Biochemist: How does a small helical binder grip a surface made largely of loops, where oily side chains lie among charges and backbone groups that need polar partners? That is the problem on protein canopy homolog 1 from Xenopus laevis.

The target sequence is KRDPILYCGACRALVDELLYEIRKVNPKKTVDVGSFRISPDGKQEQNKVPFAKSELYLTDVLEEICEKMNDYGLYVDPTTQEKSYKRFAPRDNEGIGSVDFKNFQFNPEESNSLKYACERVVEEHEDEVLSVITKENDNLADKLCTEETGLCKEYLHNEL

The starting minibinder is QRLSEFSEQQRFLVDIGRRLIARMRKAHNGRVSIEAQYDLLDRLLAPPSPAALAYNKEEVRAAQ

A model of the two together, with the target as the first chain:
């Protein structure tokens, strides 16, 4: 039976890393999508999508995205005791001193498990990943990880 | 051998810290102070919190 904390964590970390990769791309960069040529008068429908949300780019990103799980660890909230996977590594635009490791559990078993779970999520749910990332603008982790895949339980801990 | 006294977890943590330091140095053109680097390693090697230790016991007991 799958560990729900692990797979929910892998799914949420996957979305976090995908969004970061999308944000690194110039938002004005676009790519043509083949079915857009059908346009009556051409100007009625958008013939281009942002490159950062294209299947071409996202499929390429997905090939190596699970290596980023090495930047995540199991976090235990000291107040609520809730367990989750959180990124411990700073982003390139952040300072190294802002990182707090105090409530993290670090060991190779957790790191390997998270990467494996990420790979299973990508393999099993690639279509949902592409659909949510390209069609939605808000709450992408909840939409993918709770609504579309069910890898995370619905948000209200004390109800579930 | 004093190095053999490091636990597998401690070696893993040192590896994480060195990787993070190297990445940040590249991202900031080498502008990561020595003090910040030592502080990172000290924070990584600090004992885990009681909450994190309790999770390990729960996981072993299969208290899911």
């Amino acid at each position: 039976k799958r560990d729900p904390i692990l797979y929910c964590g892998a799914c949420r970390a996957l979305v976090d890393e995908l969004l970061y990769e999308i944000r690194k791309v110039n938002p004005k960069k676009t790519v043509d999508v083949g079915s857009f040529r059908i346009s009556p008068d051409g100007k009625q429908e958008q013939n281009k999508v942002p490159f950062a949300k294209s299947e071409l780019y996202l499929t390429d990103v997905l090939e190596e995205i699970c290596e980023k799980m090495n930047d995540y660890g199991l976090y235990v909230d000291p107040t609520t005791q809730e367990k989750s996977y959180k990124r411990f590594a700073p982003r390139d635009n952040e300072g190294i001193g802002s990182v707090d490791f105090k409530n993290f559990q670090f060991n190779p078993e957790e790191s390997n498990s998270l990467k494996y779970a990420c790979e299973r999520v990508v393999e099993e749910h690639e279509d949902e990943v592409l659909s949510v990332i390209t069609k939605e603008n808000d709450n992408l982790a909840d939409k993918l990880c709770t609504e579309e895949t069910g890898l995370c339980k619905e948000y209200l801990h004390n109800e579930l | 051998q004093r190095l053999s006294e490091f636990s597998e977890q401690q070696r893993f943590l040192v590896d994480i810290g060195r990787r993070l330091i190297a990445r940040m140095r590249k991202a900031h053109n080498g502008r990561v102070s020595i003090e910040a680097q030592y502080d990172l390693l000290d924070r990584l090697l600090a004992p885990p919190s009681p909450a994190a230790l309790a999770y390990n016991k729960e996981e072993v007991r299969a208290a899911q």

Structural biologist: All the structures and outcomes here come from computation, with nothing measured by experiment. The starting binder has no reliably predicted position on the target.

Biochemist: What happens with H28->N + S49->D in the binder?

Structural biologist: It comes out slightly behind in the prediction. An amide in helix 1 and an acid in a loop leave the placement uncertain, so the start remains the current lead.

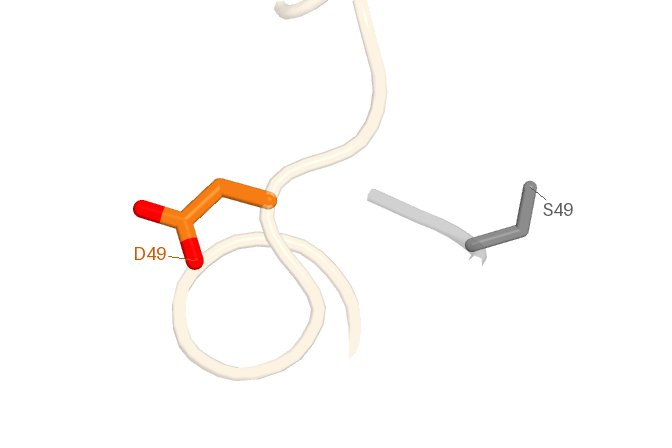
S49->D, with the old binder overlaid on the new pose, the old side chain gray and the new orange; target residues, otherwise blue, are too distant to appear. Throughout, dashed lines are the polar contacts of just the one model drawn; the text goes by what most predictions agree on, which may be fewer bonds.

Biochemist: And F12->W + L40->V?

Structural biologist: The prediction is essentially unchanged. With a larger ring in helix 1 and a shorter side chain in helix 2, there is still no dependable interface, and neither is kept.

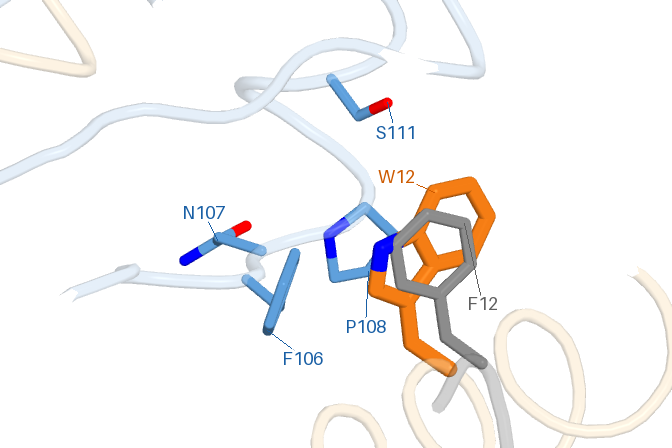
F12->W beside target F106, N107, P108 and S111.

Biochemist: What about A36->Y + A51->H?

Structural biologist: That is a predicted loss. Rings replace methyl groups in helices 2 and 3, but the placement is too uncertain to suggest why it matters.

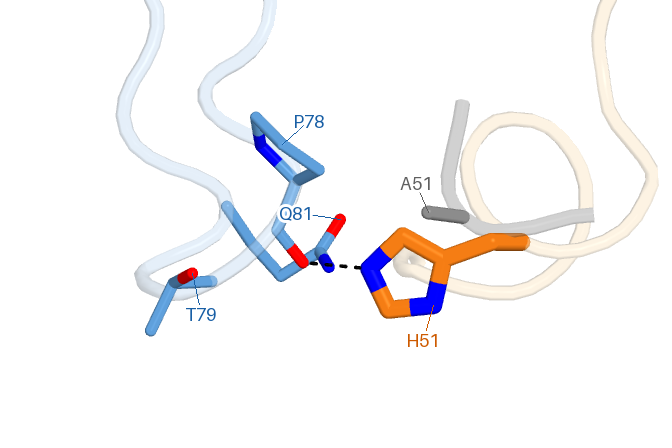
A51->H near target P78, T79 and Q81, with the old binder overlaid on the new pose.

Biochemist: How does F12->M + H28->R + A36->W fare?

Structural biologist: It comes out slightly ahead in the prediction and becomes the current lead. The binder now has a defined position. In helix 1, flexible M12 lies against target F106, N107, P108 and S111, while R28 donates a hydrogen bond to the backbone of target E94. In helix 2, the broad W36 ring covers target I96. Each pairing is chemically sensible, but the replacements arrive together, so none can take the credit.

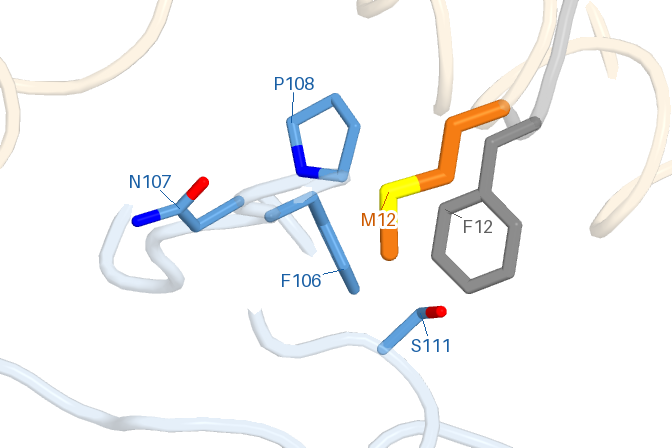
F12->M beside target F106, N107, P108 and S111.

Biochemist: What does L44->I + P48->R do?

Structural biologist: It is level by the score, so the current lead stays. In helix 2, I44 keeps leucine's contact with target F101 and adds F106. The loop proline only grazes target K102, whereas R48 rests against F101 and F106 and hydrogen-bonds to the backbone of F101 and F104. Losses elsewhere may offset this, including binder L13 leaving target F106 and binder L40 leaving target I96.

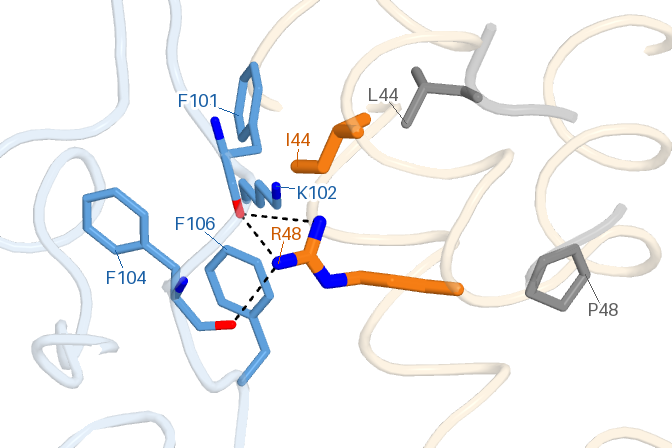
L44->I + P48->R near target F101, K102, F104 and F106, with the old binder overlaid.

Biochemist: And R19->L + N56->Y?

Structural biologist: This variant is expected to reduce affinity. Beforehand, R19 in helix 1 just brushes target N70, and N56 in helix 3 has no consistent partner. Afterwards the placement is unreliable, which such sparse contacts do not explain.

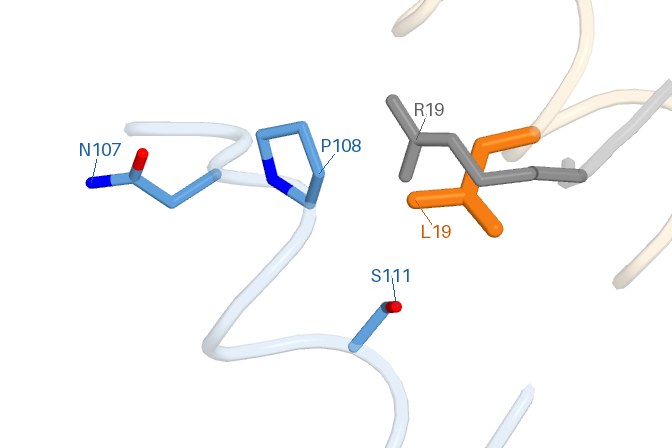
R19->L near target N107, P108 and S111, with the old binder overlaid.

Biochemist: What of A22->S + N56->L?

Structural biologist: A predicted gain, and both replacements pass into the current lead. Neither position, in helices 1 and 3, holds a contact before or after, and binder S49 even loses its hydrogen bonds to target K102 and N103. Leucine generally suits a helix better than asparagine, but the contacts offer no explanation.

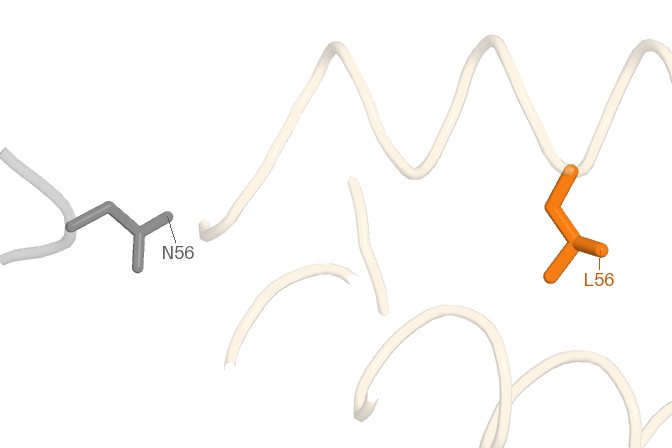
N56->L with the old binder overlaid and no target residue close enough to draw.

Biochemist: How about M24->Y + R43->M?

Structural biologist: It is computed to be unfavorable. In the current lead, M24 in helix 1 touches target P90, while R43 in helix 2 lies along target I96 and F101 and hydrogen-bonds to the V99 backbone. The variant has no clear placement. Methionine cannot donate that bond, and tyrosine may crowd the proline, so either could contribute.

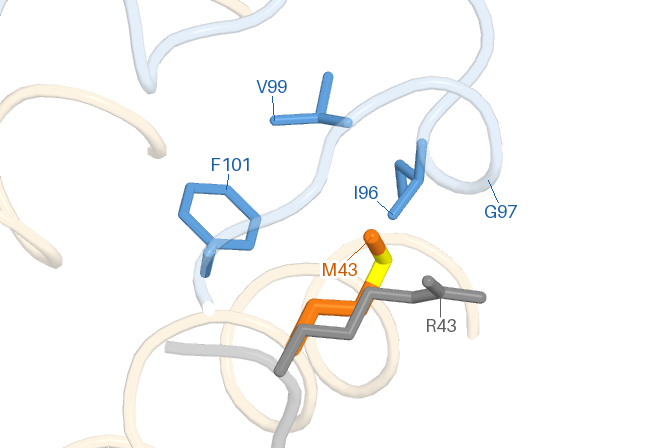
R43->M beside target I96, G97, V99 and F101.

Biochemist: And M12->H + L44->F?

Structural biologist: That pair is inferior by the score. H12 retains target F106 and P108 but gives up N107 and S111, while F44 reaches target F106 as well as F101. Binder R28 and R43 lose their bonds to the target backbone, and binder R23 gains a salt bridge to target D92 but approaches the positive K68 and R91. Polar histidine may cover its patch less well, though the changes are widespread.

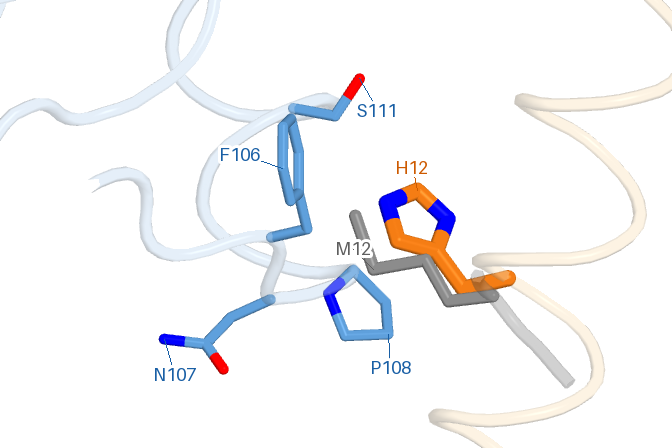
M12->H beside target F106, N107, P108 and S111.

Biochemist: What if the pair is W36->A + L44->F?

Structural biologist: Predicted affinity hardly moves, and the current lead stands. Alanine cannot reach target I96 as tryptophan does, and F44 again adds target F106. The same R28 and R43 bonds disappear, while binder R23 gains one to the backbone of target P90, perhaps compensating.

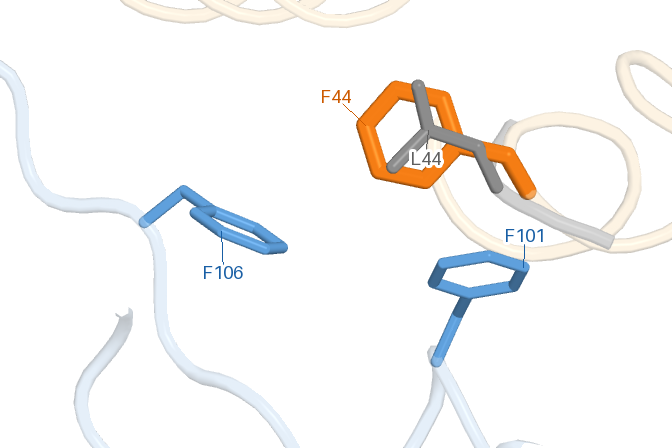
L44->F beside target F101 and F106.

Biochemist: What comes of M12->L + R28->H + R43->S?

Structural biologist: A tie in the prediction, so nothing is kept. L12 holds methionine's patch except for target S111. H28 trades the bond to target E94 for contact with G95 and I96 and a bond to the I96 backbone. S43 keeps only target F101. The two arginines thus seem replaceable in this combination, possibly because binder H28 and M24 now cover I96.

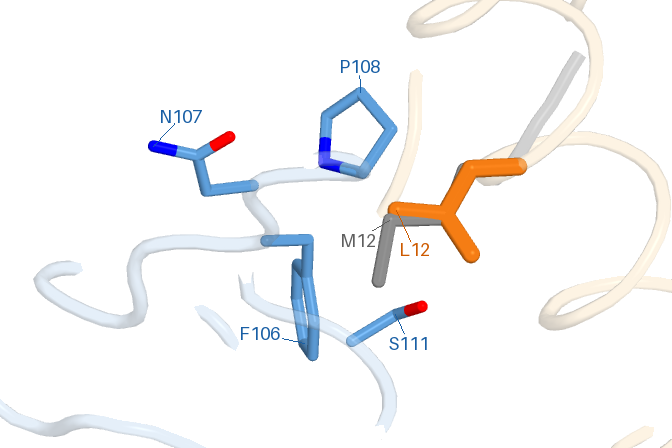
M12->L beside target F106, N107, P108 and S111.

Biochemist: And M12->F + W36->A + P50->Q?

Structural biologist: It is computed to be about neutral and is not carried forward. F12 meets the same target residues as methionine, A36 loses target I96, and position 50 in helix 3 has no lasting contact either way. Binder R28 loses its bond to target E94, while binder R23 gains one to target P90.

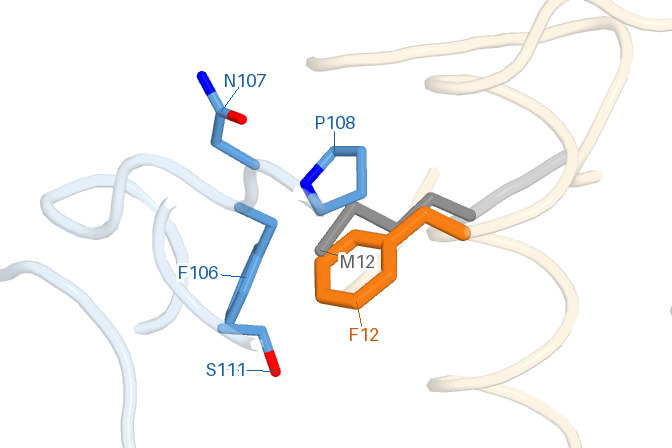
M12->F beside target F106, N107, P108 and S111.

Biochemist: Where does R23->H + R43->I land?

Structural biologist: Far behind in the prediction. In the current lead, R23 in helix 1 forms a salt bridge with target D71, although it also sits near the positive R87. Histidine is shorter and mostly neutral, and isoleucine cannot reproduce the bond from R43 to target V99. Removing both interactions may be why the binder no longer settles into place.

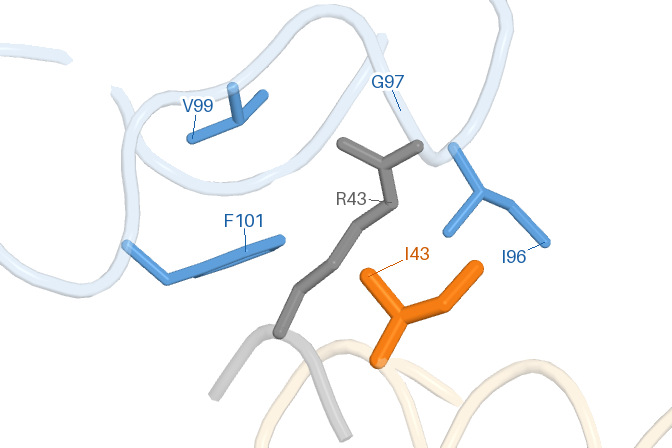
R43->I beside target I96, G97, V99 and F101.

Biochemist: What about L13->W + R43->F?

Structural biologist: A large predicted loss, with no trustworthy placement. L13 in helix 1 ordinarily rests on target F106, where tryptophan may be too bulky. Phenylalanine at 43 could suit the oily target I96 and F101, but lacks arginine's flexibility and polar tip. The two effects cannot be separated.

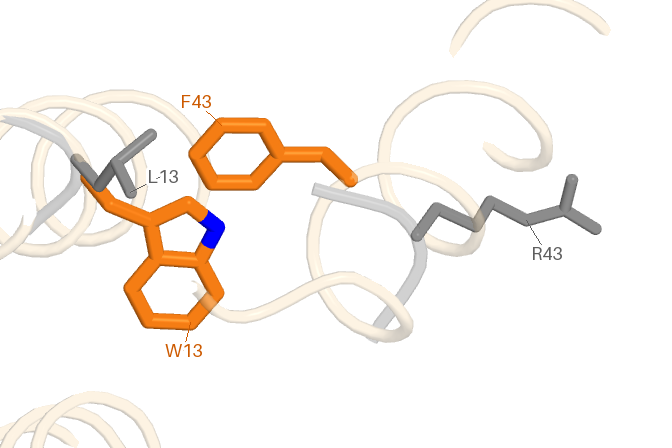
L13->W + R43->F with the old binder overlaid and no target residue close enough to draw.

Biochemist: And R28->H + L44->F?

Structural biologist: It is expected to reduce affinity. R28 bonding to target E94 and L44 touching target F101 give way to an uncertain arrangement. Each replacement also occurs in a neutral variant, so the surrounding sequence seems to matter.

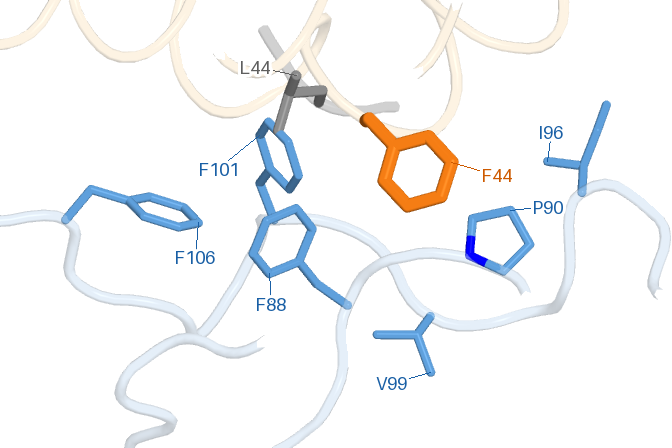
L44->F among target F88, P90, I96, V99, F101 and F106.

Biochemist: How does S4->E + W36->A + L44->I compare?

Structural biologist: It is inferior by the score. Loop residue S4 has no regular partner, while W36 and L44 cover target I96 and F101. Shrinking one hydrophobic side chain and reshaping the other might loosen helix 2, but the variant's position is too doubtful to tell.

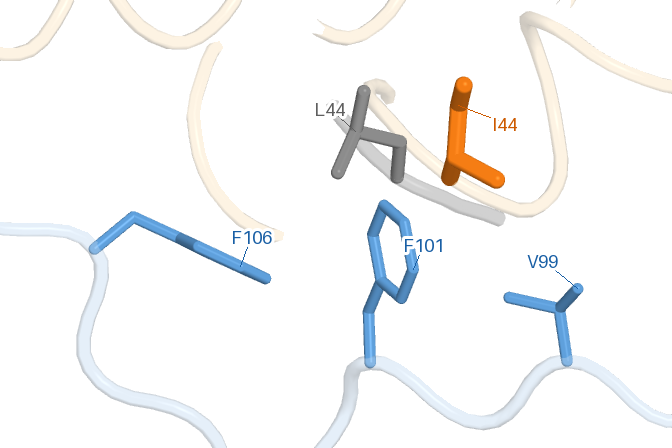
L44->I beside target V99, F101 and F106.

Biochemist: What about M12->F + P48->R?

Structural biologist: This is expected to enhance affinity greatly, and it becomes the current lead. F12 sets a rigid ring against the same target F106, N107, P108 and S111 that methionine touches. Where P48 has no stable contact, R48 lies against target F106 and bonds to the backbone of F101 and F104. Aromatic rings pair well with proline and other rings, and arginine suits exposed loop carbonyls. Yet each replacement appears in an earlier neutral variant, so the benefit may depend on their combination or on the other residues present.

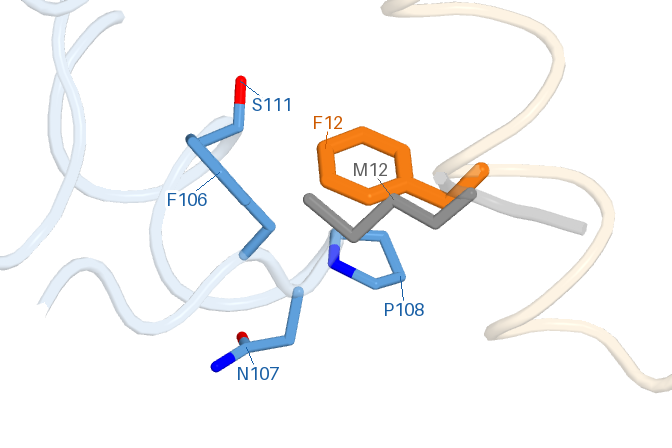
M12->F beside target F106, N107, P108 and S111.

Biochemist: And W36->Y + L40->Q?

Structural biologist: No appreciable change is predicted, so neither is adopted. Tyrosine still covers target I96. L40 touches target I96, V99 and F101, whereas polar Q40 only skims F101. Binder Q9 gains contact with target P108, and binder R19 shifts from the target N70 backbone to E67 and F88, which may compensate.

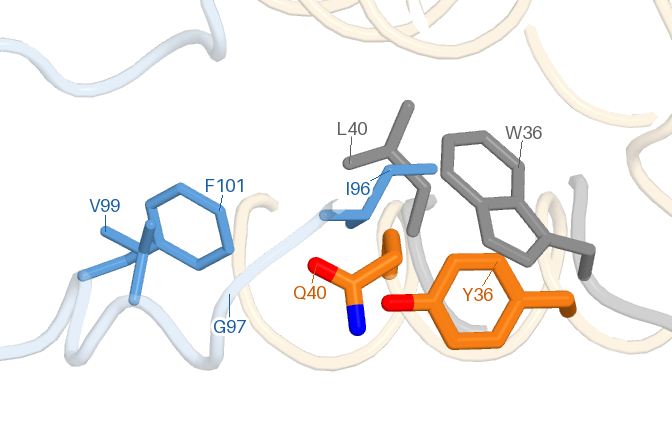
W36->Y + L40->Q beside target I96, G97, V99 and F101.

Biochemist: What does R28->H + W36->E give?

Structural biologist: A predicted loss. H28 drops the bond to target E94 without finding another partner, and binder R19 loses its salt bridge with target D71. E36 still touches target I96, but a carboxylate is probably a poor neighbor for an oily residue in a stretch that also carries acids.

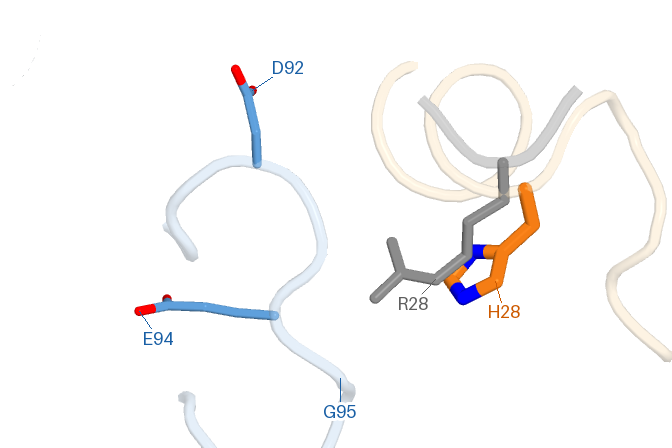
R28->H beside target D92, E94 and G95.

Biochemist: Which design is best overall?

Structural biologist: The one carrying A22->S + H28->R + A36->W + P48->R + N56->L, with the original F12 restored. It comes out far ahead of the start in the prediction, with a confidently modelled interface.

Its sequence is QRLSEFSEQQRFLVDIGRRLISRMRKARNGRVSIEWQYDLLDRLLAPRSPAALAYLKEEVRAAQ

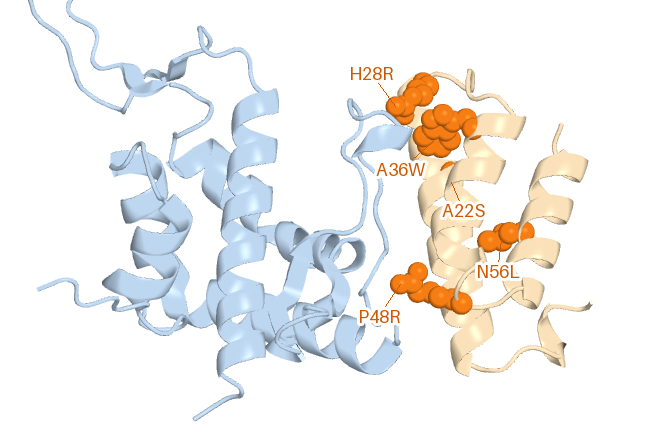
The whole final complex, with the target pale blue, the binder pale orange and side chains that differ from the start as orange spheres.

Biochemist: So what does this target want from a binder?

Structural biologist: The predictions favor a hydrophobic face bordered by arginines. In helix 1, aromatic F12 covers the target patch around F106 and P108, while aliphatic L13, I16 and L20 share target F88, F101 and F106, and M24 meets target P90. In helix 2, a ring at 36 and leucines at 40 and 44 cover target I96, V99, F101 and F106, though these positions tolerate some change. Binder arginines at 28, 43 and 48 donate hydrogen bonds to the target backbone between E94 and F104, and those at 19 and 23 pair with target D71.

The predictions disfavor variants with hydrophobic replacements at binder positions 19 or 43, bulky rings at 13 or 24, histidine at 12 or 23, or an acid at 36. Those replacements all come with others, so each warning is an inference from combinations.